The nanobody in this study covered a patch on an RNA recognition motif of the yeast mRNA-binding protein GBP2, formed by the sides of two helices and a neighboring strand and loop.

Target sequence: FEVFIINLPYSMNWQSLKDMFKECGHVLRADVELDFNGFSRGFGSVIYPTEDEMIRAIDTFNGMEVEGRVLEVREGRF

Starting nanobody: QVQLVETGGGLVQAGGSLRLSCAASGSTFNIVFYGWFRQAPGKEREFVATIFSLSGLTYYADSVKGRFTISRDNGKNMVYLQMHSLKPEDTAIYYCAARDLLLRRSGSIYHYWGQGTQVTVSS

Structure prediction before any mutation:
């Protein structure tokens, strides 16, 4: 079950993203989308093993302000 | 249910320091993160800092980054905001807030709020 994150702080790497989203469940994978120079594009994804963990993460983090940015957190494409 | 009580506010000269405390009581073991917010007169409440319960990760508003530090004492259920290099524009009521993992939001991400403590920075 994939969660998609928009408007990530450019300073946030995949490790920080994983650590943050572990608060809501078991994180199978966390990725931050990078440009060809290796800099963050401000997009990320997190994968949970269950739908309940995905829903909990969306409810917890959508609209949260992190380092001056308001995160958009939603279901990924299935 | 969780109660949050802020202390440590006061009057301080510009360039000075203060430490705010937030005492959390009740069923605190499901708290995902704590946050500090502030509201100056005639302005909307703004985010200051957050600390995550499990990871210990911290995040700050740009306006306070490098000057303020959020921390926890897990044994005391205390959350702190250490403020240095205070400016007149930091004058506000400061609120402690908390998110419960198991509750659904009903508007705000944060379920619990303190009554606030006044910080006044004189020039």
């Amino acid at each position: 079950f994939e969660v998609f994150i928009i408007n990530l702080p450019y300073s946030m790497n995949w490790q920080s993203l994983k650590d943050m989203f572990k608060e809501c469940g078991h994180v199978l994978r966390a990725d931050v989308e990078l440009d060809f120079n290796g800099f963050s594009r401000g997009f990320g994804s997190v994968i949970y093993p269950t739908e309940d963990e995905m829903i909990r993460a969306i409810d917890t983090f959508n609209g949260m302000e992190v380092e001056g940015r308001v995160l958009e957190v939603r279901e990924g494409r299935f | 249910q969780v109660q949050l009580v802020e202390t440590g506010g006061g009057l301080v000269q510009a360039g000075g320091s203060l430490r705010l405390s937030c005492a959390a009581s009740g069923s605190t073991f499901n708290i995902v993160f704590y946050g500090w917010f502030r509201q100056a007169p005639g302005k909307e409440r703004e985010f200051v800092a957050t600390i995550f319960s499990l990871s210990g990760l911290t995040y700050y508003a740009d306006s306070v980054k490098g000057r303020f530090t959020i921390s926890r004492d897990n044994g005391k259920n205390m959350v702190y905001l250490q403020m240095h290099s205070l400016k007149p524009e930091d004058t506000a009521i400061y609120y402690c807030a908390a998110r419960d993992l198991l509750l659904r939001r009903s508007g705000s991400i944060y379920h619990y709020w303190g009554q606030g403590t006044q910080v006044t920075v004189s020039s």

On the target, one helix offered D19, M20, E23 and C24, and the other offered R56, D59, T60 and F61, with M64 and V66 on the strand nearby. Residues are numbered sequentially along each chain, without an antibody numbering scheme. Every structure and effect here is a model's prediction, and none has been tested in the lab. Each round mutated the parent, the best nanobody up to that point.

## Round 1: F33→R/R105→Q

The binder's F33, in CDR1, lay against the target's T60, F61 and M64, while R105, in CDR3, hydrogen-bonded to D59 and N62. From what the model says, the two mutations likely diminished binding. The variant could not be placed reliably on the target. A charge on that largely nonpolar patch may have been costly, as may the loss of arginine beside acidic D59.

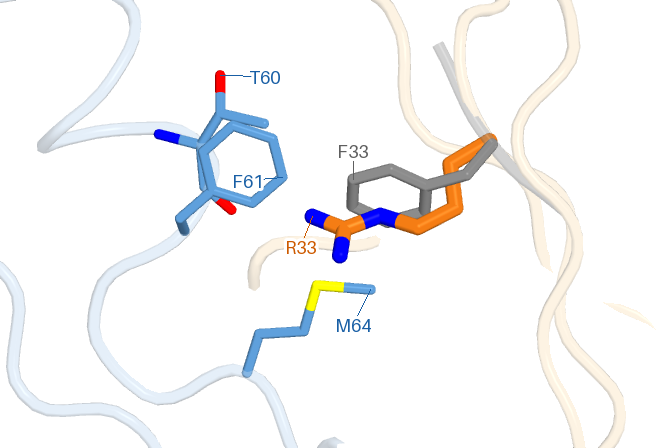
F33→R, overlaid on the parent's pose near T60, F61 and M64, with the old side chain gray, the new one orange and target residues blue. Each close-up shows one of several predicted models, with close polar atoms joined by dashes; the text follows the consensus of the predictions, so the two can differ.

## Round 2: L57→E/L101→V

L57 in CDR2 touched the target's S16, D19 and M20, and L101 in CDR3 touched its C24 and R56. Our model estimated that this pair weakened binding. No dependable pose emerged. Glutamate may have been repelled by D19, and valine may have fit leucine's spot poorly.

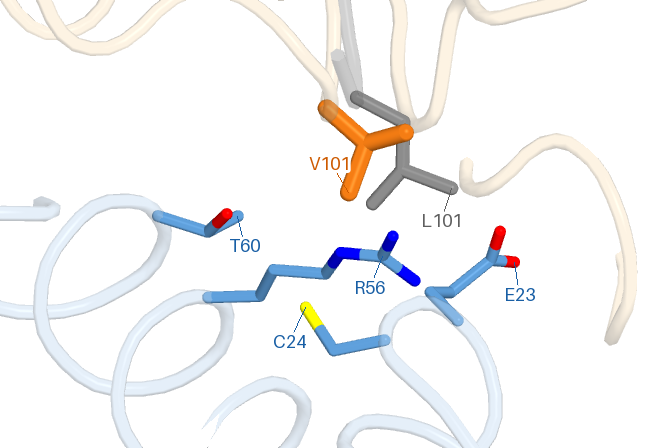
L101→V beside the target's E23, C24, R56 and T60.

## Round 3: L57→Y/L101→H

The same two leucines, one by the target's D19 and M20 and the other by its C24 and R56, became rings. Given these mutations, the variant was expected to fall short of the parent. Its placement was uncertain. With both smaller and larger replacements faring poorly, leucine's shape may have mattered at one or both sites.

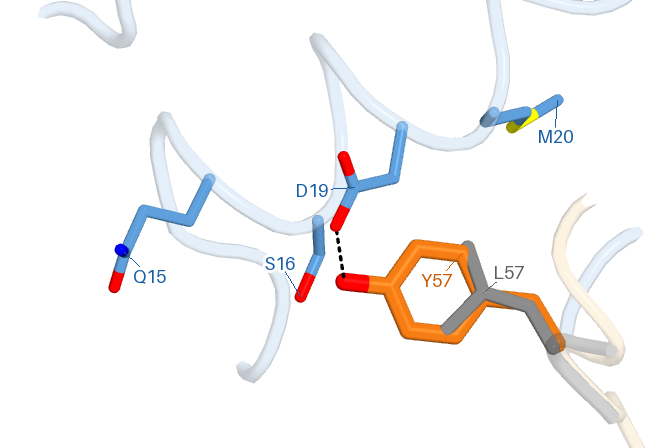
L57→Y with the target's Q15, S16, D19 and M20.

## Round 4: F52→T/R99→K

F52 in CDR2 nestled among the target's M20, E23, F61 and M64. R99 in CDR3 formed a salt bridge with D59 and a hydrogen bond to T60. Per the model, binding moved downward after the swaps, and the pose was unresolved. Threonine offers little nonpolar surface, while lysine keeps the charge but lacks arginine's spread of hydrogen-bond donors. Either could have been responsible.

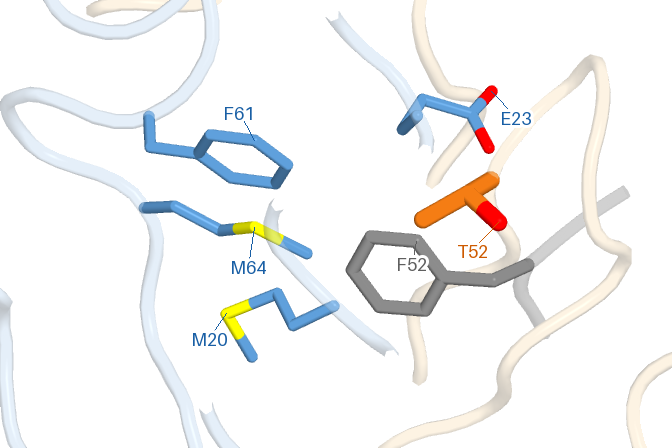
F52→T among the target's M20, E23, F61 and M64.

## Round 5: F52→R/L101→F/I109→F

Along with F52 by the target's M20 and F61, and L101 by its C24 and R56, this round changed I109, a CDR3 residue resting on G63 and M64. The complex showed impaired binding in the prediction and had no trustworthy arrangement. Arginine may have been unwelcome among nonpolar side chains, or the new rings too bulky.

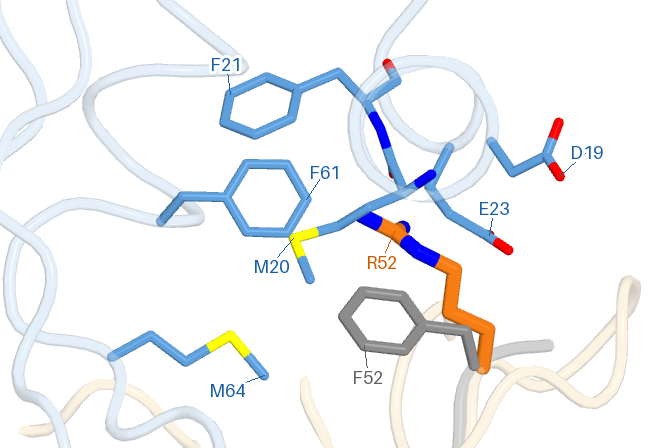
F52→R, overlaid on the parent's pose near the target's M20, E23, F61 and M64.

## Round 6: T50→W/F52→W/I109→Q

The binder's T50, F52 and I109 all touched the target's M64. The model suggested that replacing them likely reduced binding. It could not settle on a pose. Two tryptophans plausibly crowded the methionine, while glutamine made another of its neighbors polar.

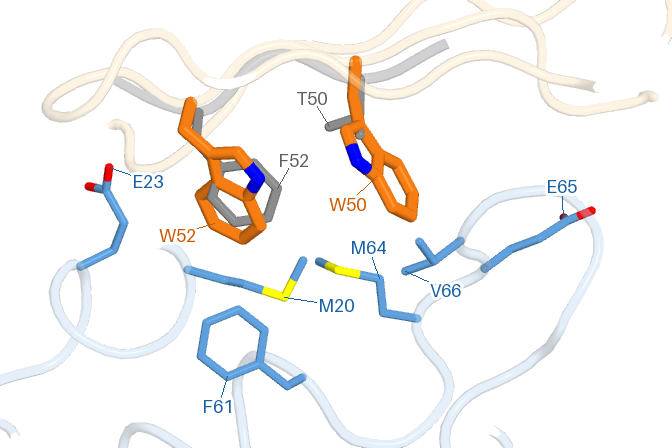
F52→W and T50→W near the target's M20, F61, M64 and V66.

## Round 7: L103→Y/R104→Q

These two CDR3 residues only grazed the target's D59. Our model estimated that the mutations left binding about the same. Y103 found no stable partner, Q104 still just brushed D59, and the binder's R105 lost a hydrogen bond to the D59 backbone. Both positions seemed peripheral, and the starting design remained the parent.

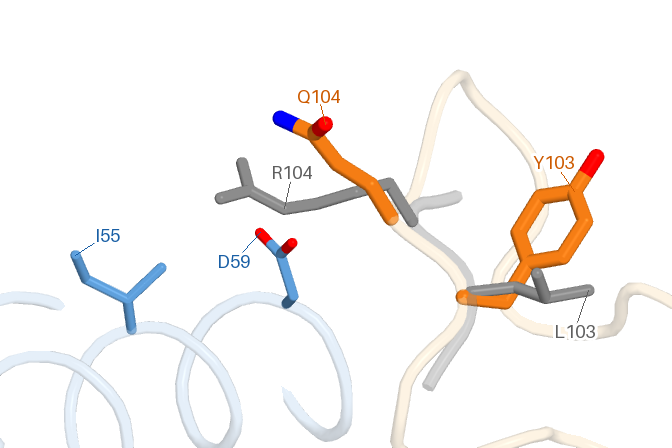
R104→Q and L103→Y near the target's I55 and D59.

## Round 8: L54→F/L57→F

In CDR2, L54 leaned on the target's E23 and hydrogen-bonded to it through its own backbone, while L57 covered S16, D19 and M20. With phenylalanine at both, the variant was expected to bind less well than the parent. The model could not position it with confidence. Two large nonpolar rings may have suited this acidic helix face poorly.

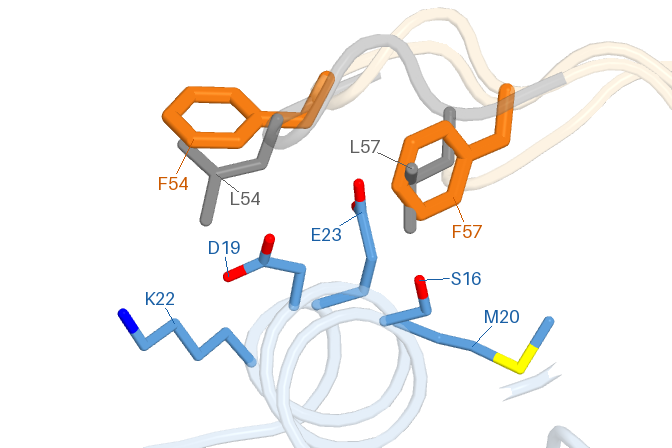
L57→F and L54→F along the target's S16, D19, M20, K22 and E23.

## Round 9: F52→L/S53→V

F52 contacted the target's M20, E23, F61 and M64, whereas its CDR2 neighbor S53 hardly reached E23. Per the model, binding moved upward, and this variant became the parent.

L52 kept all of those contacts except M20. V53 made a backbone hydrogen bond to E23, and the binder's S55 added another bond to that glutamate. Elsewhere on the binder, V32 shifted from E23 to T60, Y59 reached M64, S55 left D19 and L57 left M20. Valine's side chain cannot hydrogen-bond, so the pair probably helped by letting the loop settle around E23.

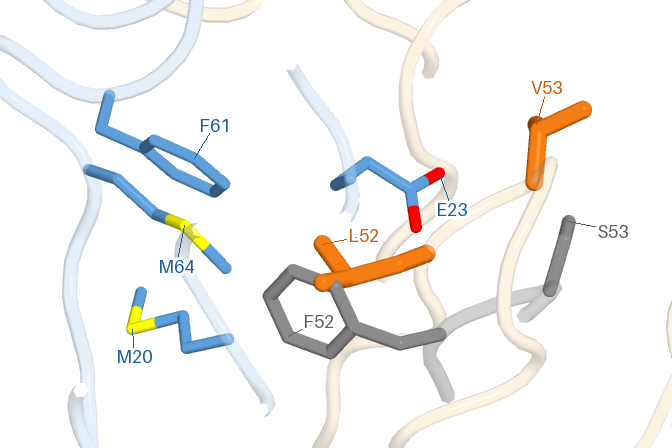
F52→L and S53→V beside the target's M20, E23, F61 and M64.

## Round 10: V32→H/R99→G

V32 in CDR1 now touched the target's T60, and R99 hydrogen-bonded to the backbone of D59 and T60. Following these mutations, the modelled complex showed severely impaired binding and no reliable pose. Glycine removed the arginine side chain entirely and may have loosened CDR3, though histidine could also have crowded T60.

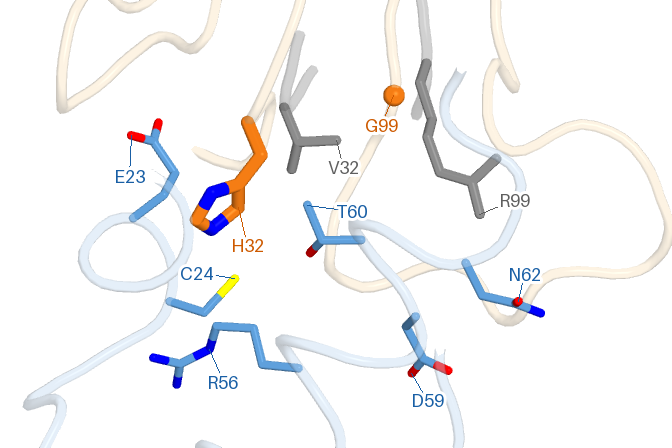
V32→H and R99→G near the target's E23, R56, D59 and T60.

## Round 11: F33→M/R104→P/H111→N

In this parent, F33 lay on the target's T60 and M64, R104 formed a salt bridge with D59, and H111 in CDR3 had no lasting target contact. From what the model says, the trio likely enhanced binding, and all three were carried forward.

M33 kept both contacts, while P104 only skimmed D59 and N111 stayed clear of the target. The binder's L52 and L57 regained M20, and R99 settled against D59, but L52 left F61 and M64, and V32 left T60. Flexible methionine may have fit the nonpolar patch better, or proline may have stiffened CDR3. The salt bridge from position 104 appeared dispensable.

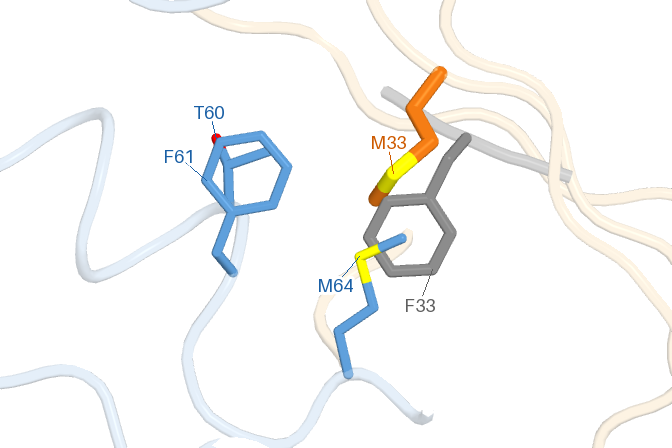
F33→M against the target's T60, F61 and M64.

## Round 12: L52→F/L101→I

L52, now touching the target's M20 and E23, reverted to phenylalanine, and L101, on C24 and R56, became its isomer. Our model estimated that this sharply diminished binding.

F52 recovered F61 and M64, and I101 kept leucine's partners. The binder's Y59 traded M64 for M12 and M20, L54 stopped resting on E23, and R99 stopped resting on T60. The ring may have displaced CDR2, or isoleucine's branching may have disturbed CDR3, but the contacts hardly explain so large a drop.

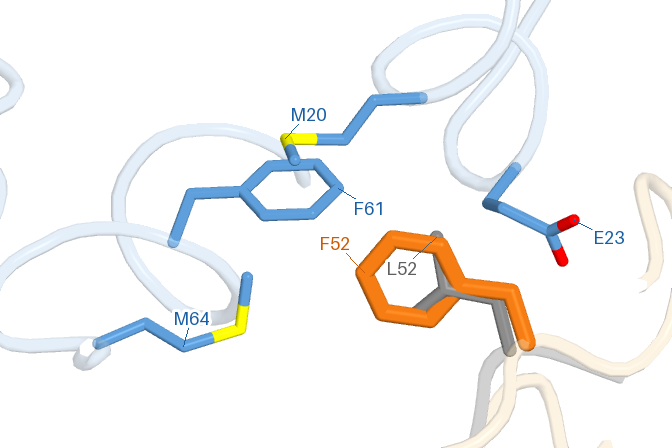
L52→F among the target's M20, E23, F61 and M64.

## Round 13: F29→S/L54→H

F29 in CDR1 had no consistent contact with the target, while L54 lay against E23 and bonded to it through the backbone. Given these mutations, the variant was expected to surpass the parent, and it took over that role.

H54 kept leucine's contacts and added a side-chain hydrogen bond to E23, something neither leucine nor the phenylalanine of round 8 could offer. The binder's L102 also reached the target's R56. S29 remained out of contact, so histidine was the likelier contributor, although it was never tried alone.

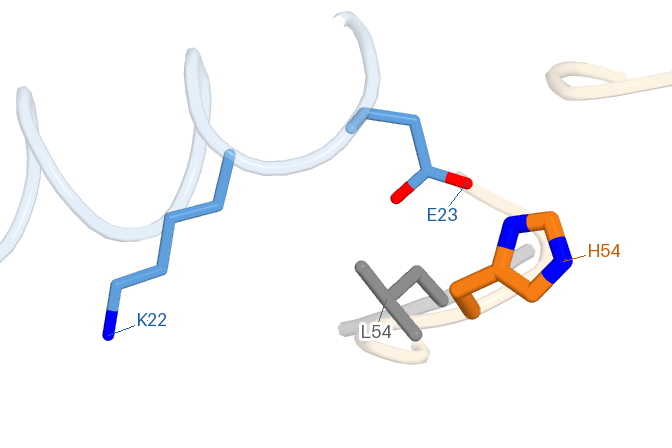
L54→H beside the target's K22 and E23.

## Round 14: L52→I/Y59→K/L101→M

L52 touched the target's M20 and E23, the binder's Y59 in CDR2 spanned M20, M64 and V66, and L101 met C24 and R56. Per the model, binding moved steeply downward, leaving no credible pose. Lysine probably covered the nonpolar cluster less well than tyrosine's ring, although either leucine replacement could have added to the loss.

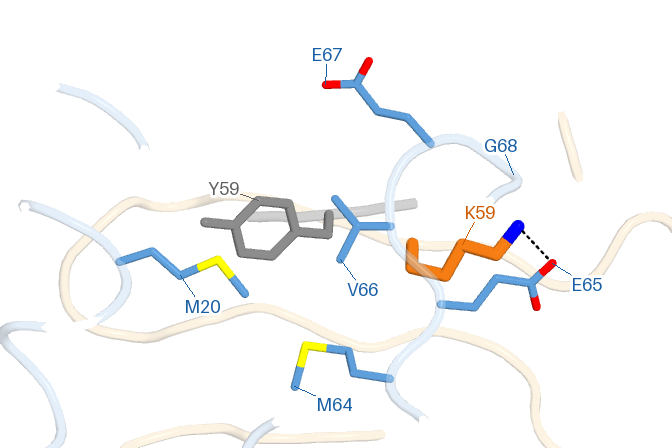
Y59→K near the target's M20, M64, V66 and E67.

## Round 15: L52→W/Y59→R

The binder's L52 and Y59 shared the target's M20, with L52 also on E23 and Y59 on M64 and V66. After both were replaced, the complex showed greatly impaired binding in the model, and its geometry was uncertain. Tryptophan may have been too large, and arginine, like lysine, brought a charge to a nonpolar surface.

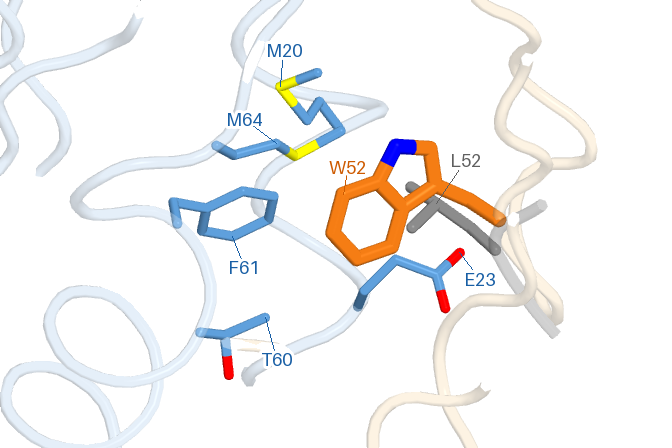
L52→W near the target's M20, E23, T60, F61 and M64.

## Round 16: L57→V/R99→H/R105→S

L57 rested on the target's D19 and M20. R99 and R105 both lay against D59, hydrogen-bonding to T60 and the N62 backbone respectively. The model indicated that these mutations likely weakened binding by a wide margin. It found no convincing placement. Losing two long, positive side chains beside D59 was a plausible cause, and valine may have fallen short of M20.

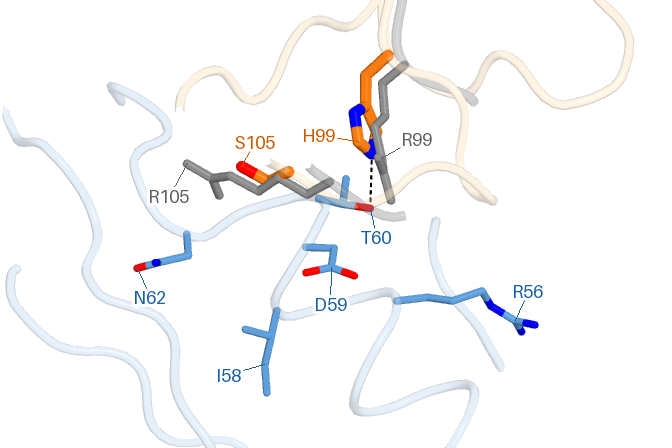
R99→H and R105→S near the target's R56, D59, T60 and N62.

## What the predictions favor

The best design came from round 13 and carried F29→S/F33→M/F52→L/S53→V/L54→H/R104→P/H111→N. It had a confidently modelled interface and was predicted to bind far better than the starting nanobody.

Final nanobody: QVQLVETGGGLVQAGGSLRLSCAASGSTSNIVMYGWFRQAPGKEREFVATILVHSGLTYYADSVKGRFTISRDNGKNMVYLQMHSLKPEDTAIYYCAARDLLLPRSGSIYNYWGQGTQVTVSS

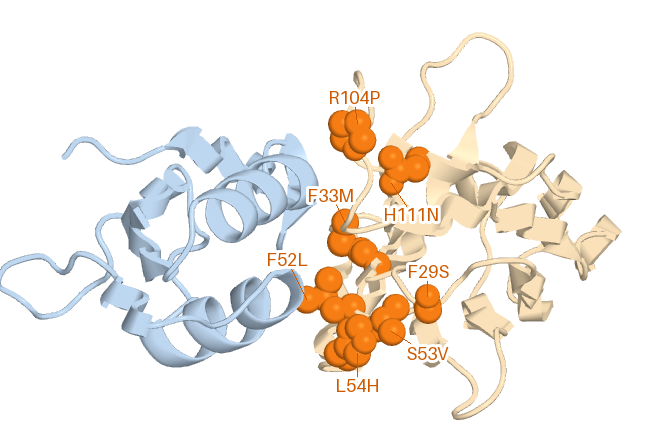
The final complex, with the target pale blue, the binder pale orange and side chains that differ from the start as orange spheres.

Because mutations always came in groups, the preferences at individual positions are inferences. The predictions favored surrounding the target's E23 with hydrogen bonds, from the binder's backbone at 53 to 55 and the side chains of H54 and S55. Over the target's M20, M64 and V66, they favored uncharged, mostly nonpolar cover from M33, L52, L57, Y59 and I109. On the other helix, they favored arginines at binder positions 99 and 105 around the target's D59, T60 and N62, with leucine at 101 against C24 and R56.

The model argued against charges at binder positions 33, 52, 57 and 59, and against tryptophan at 52. Every variant that replaced L57, R99, L101 or R105 was predicted to bind worse, even when the substitution was conservative. Peripheral positions 29, 103, 104 and 111 appeared to leave the most room for change.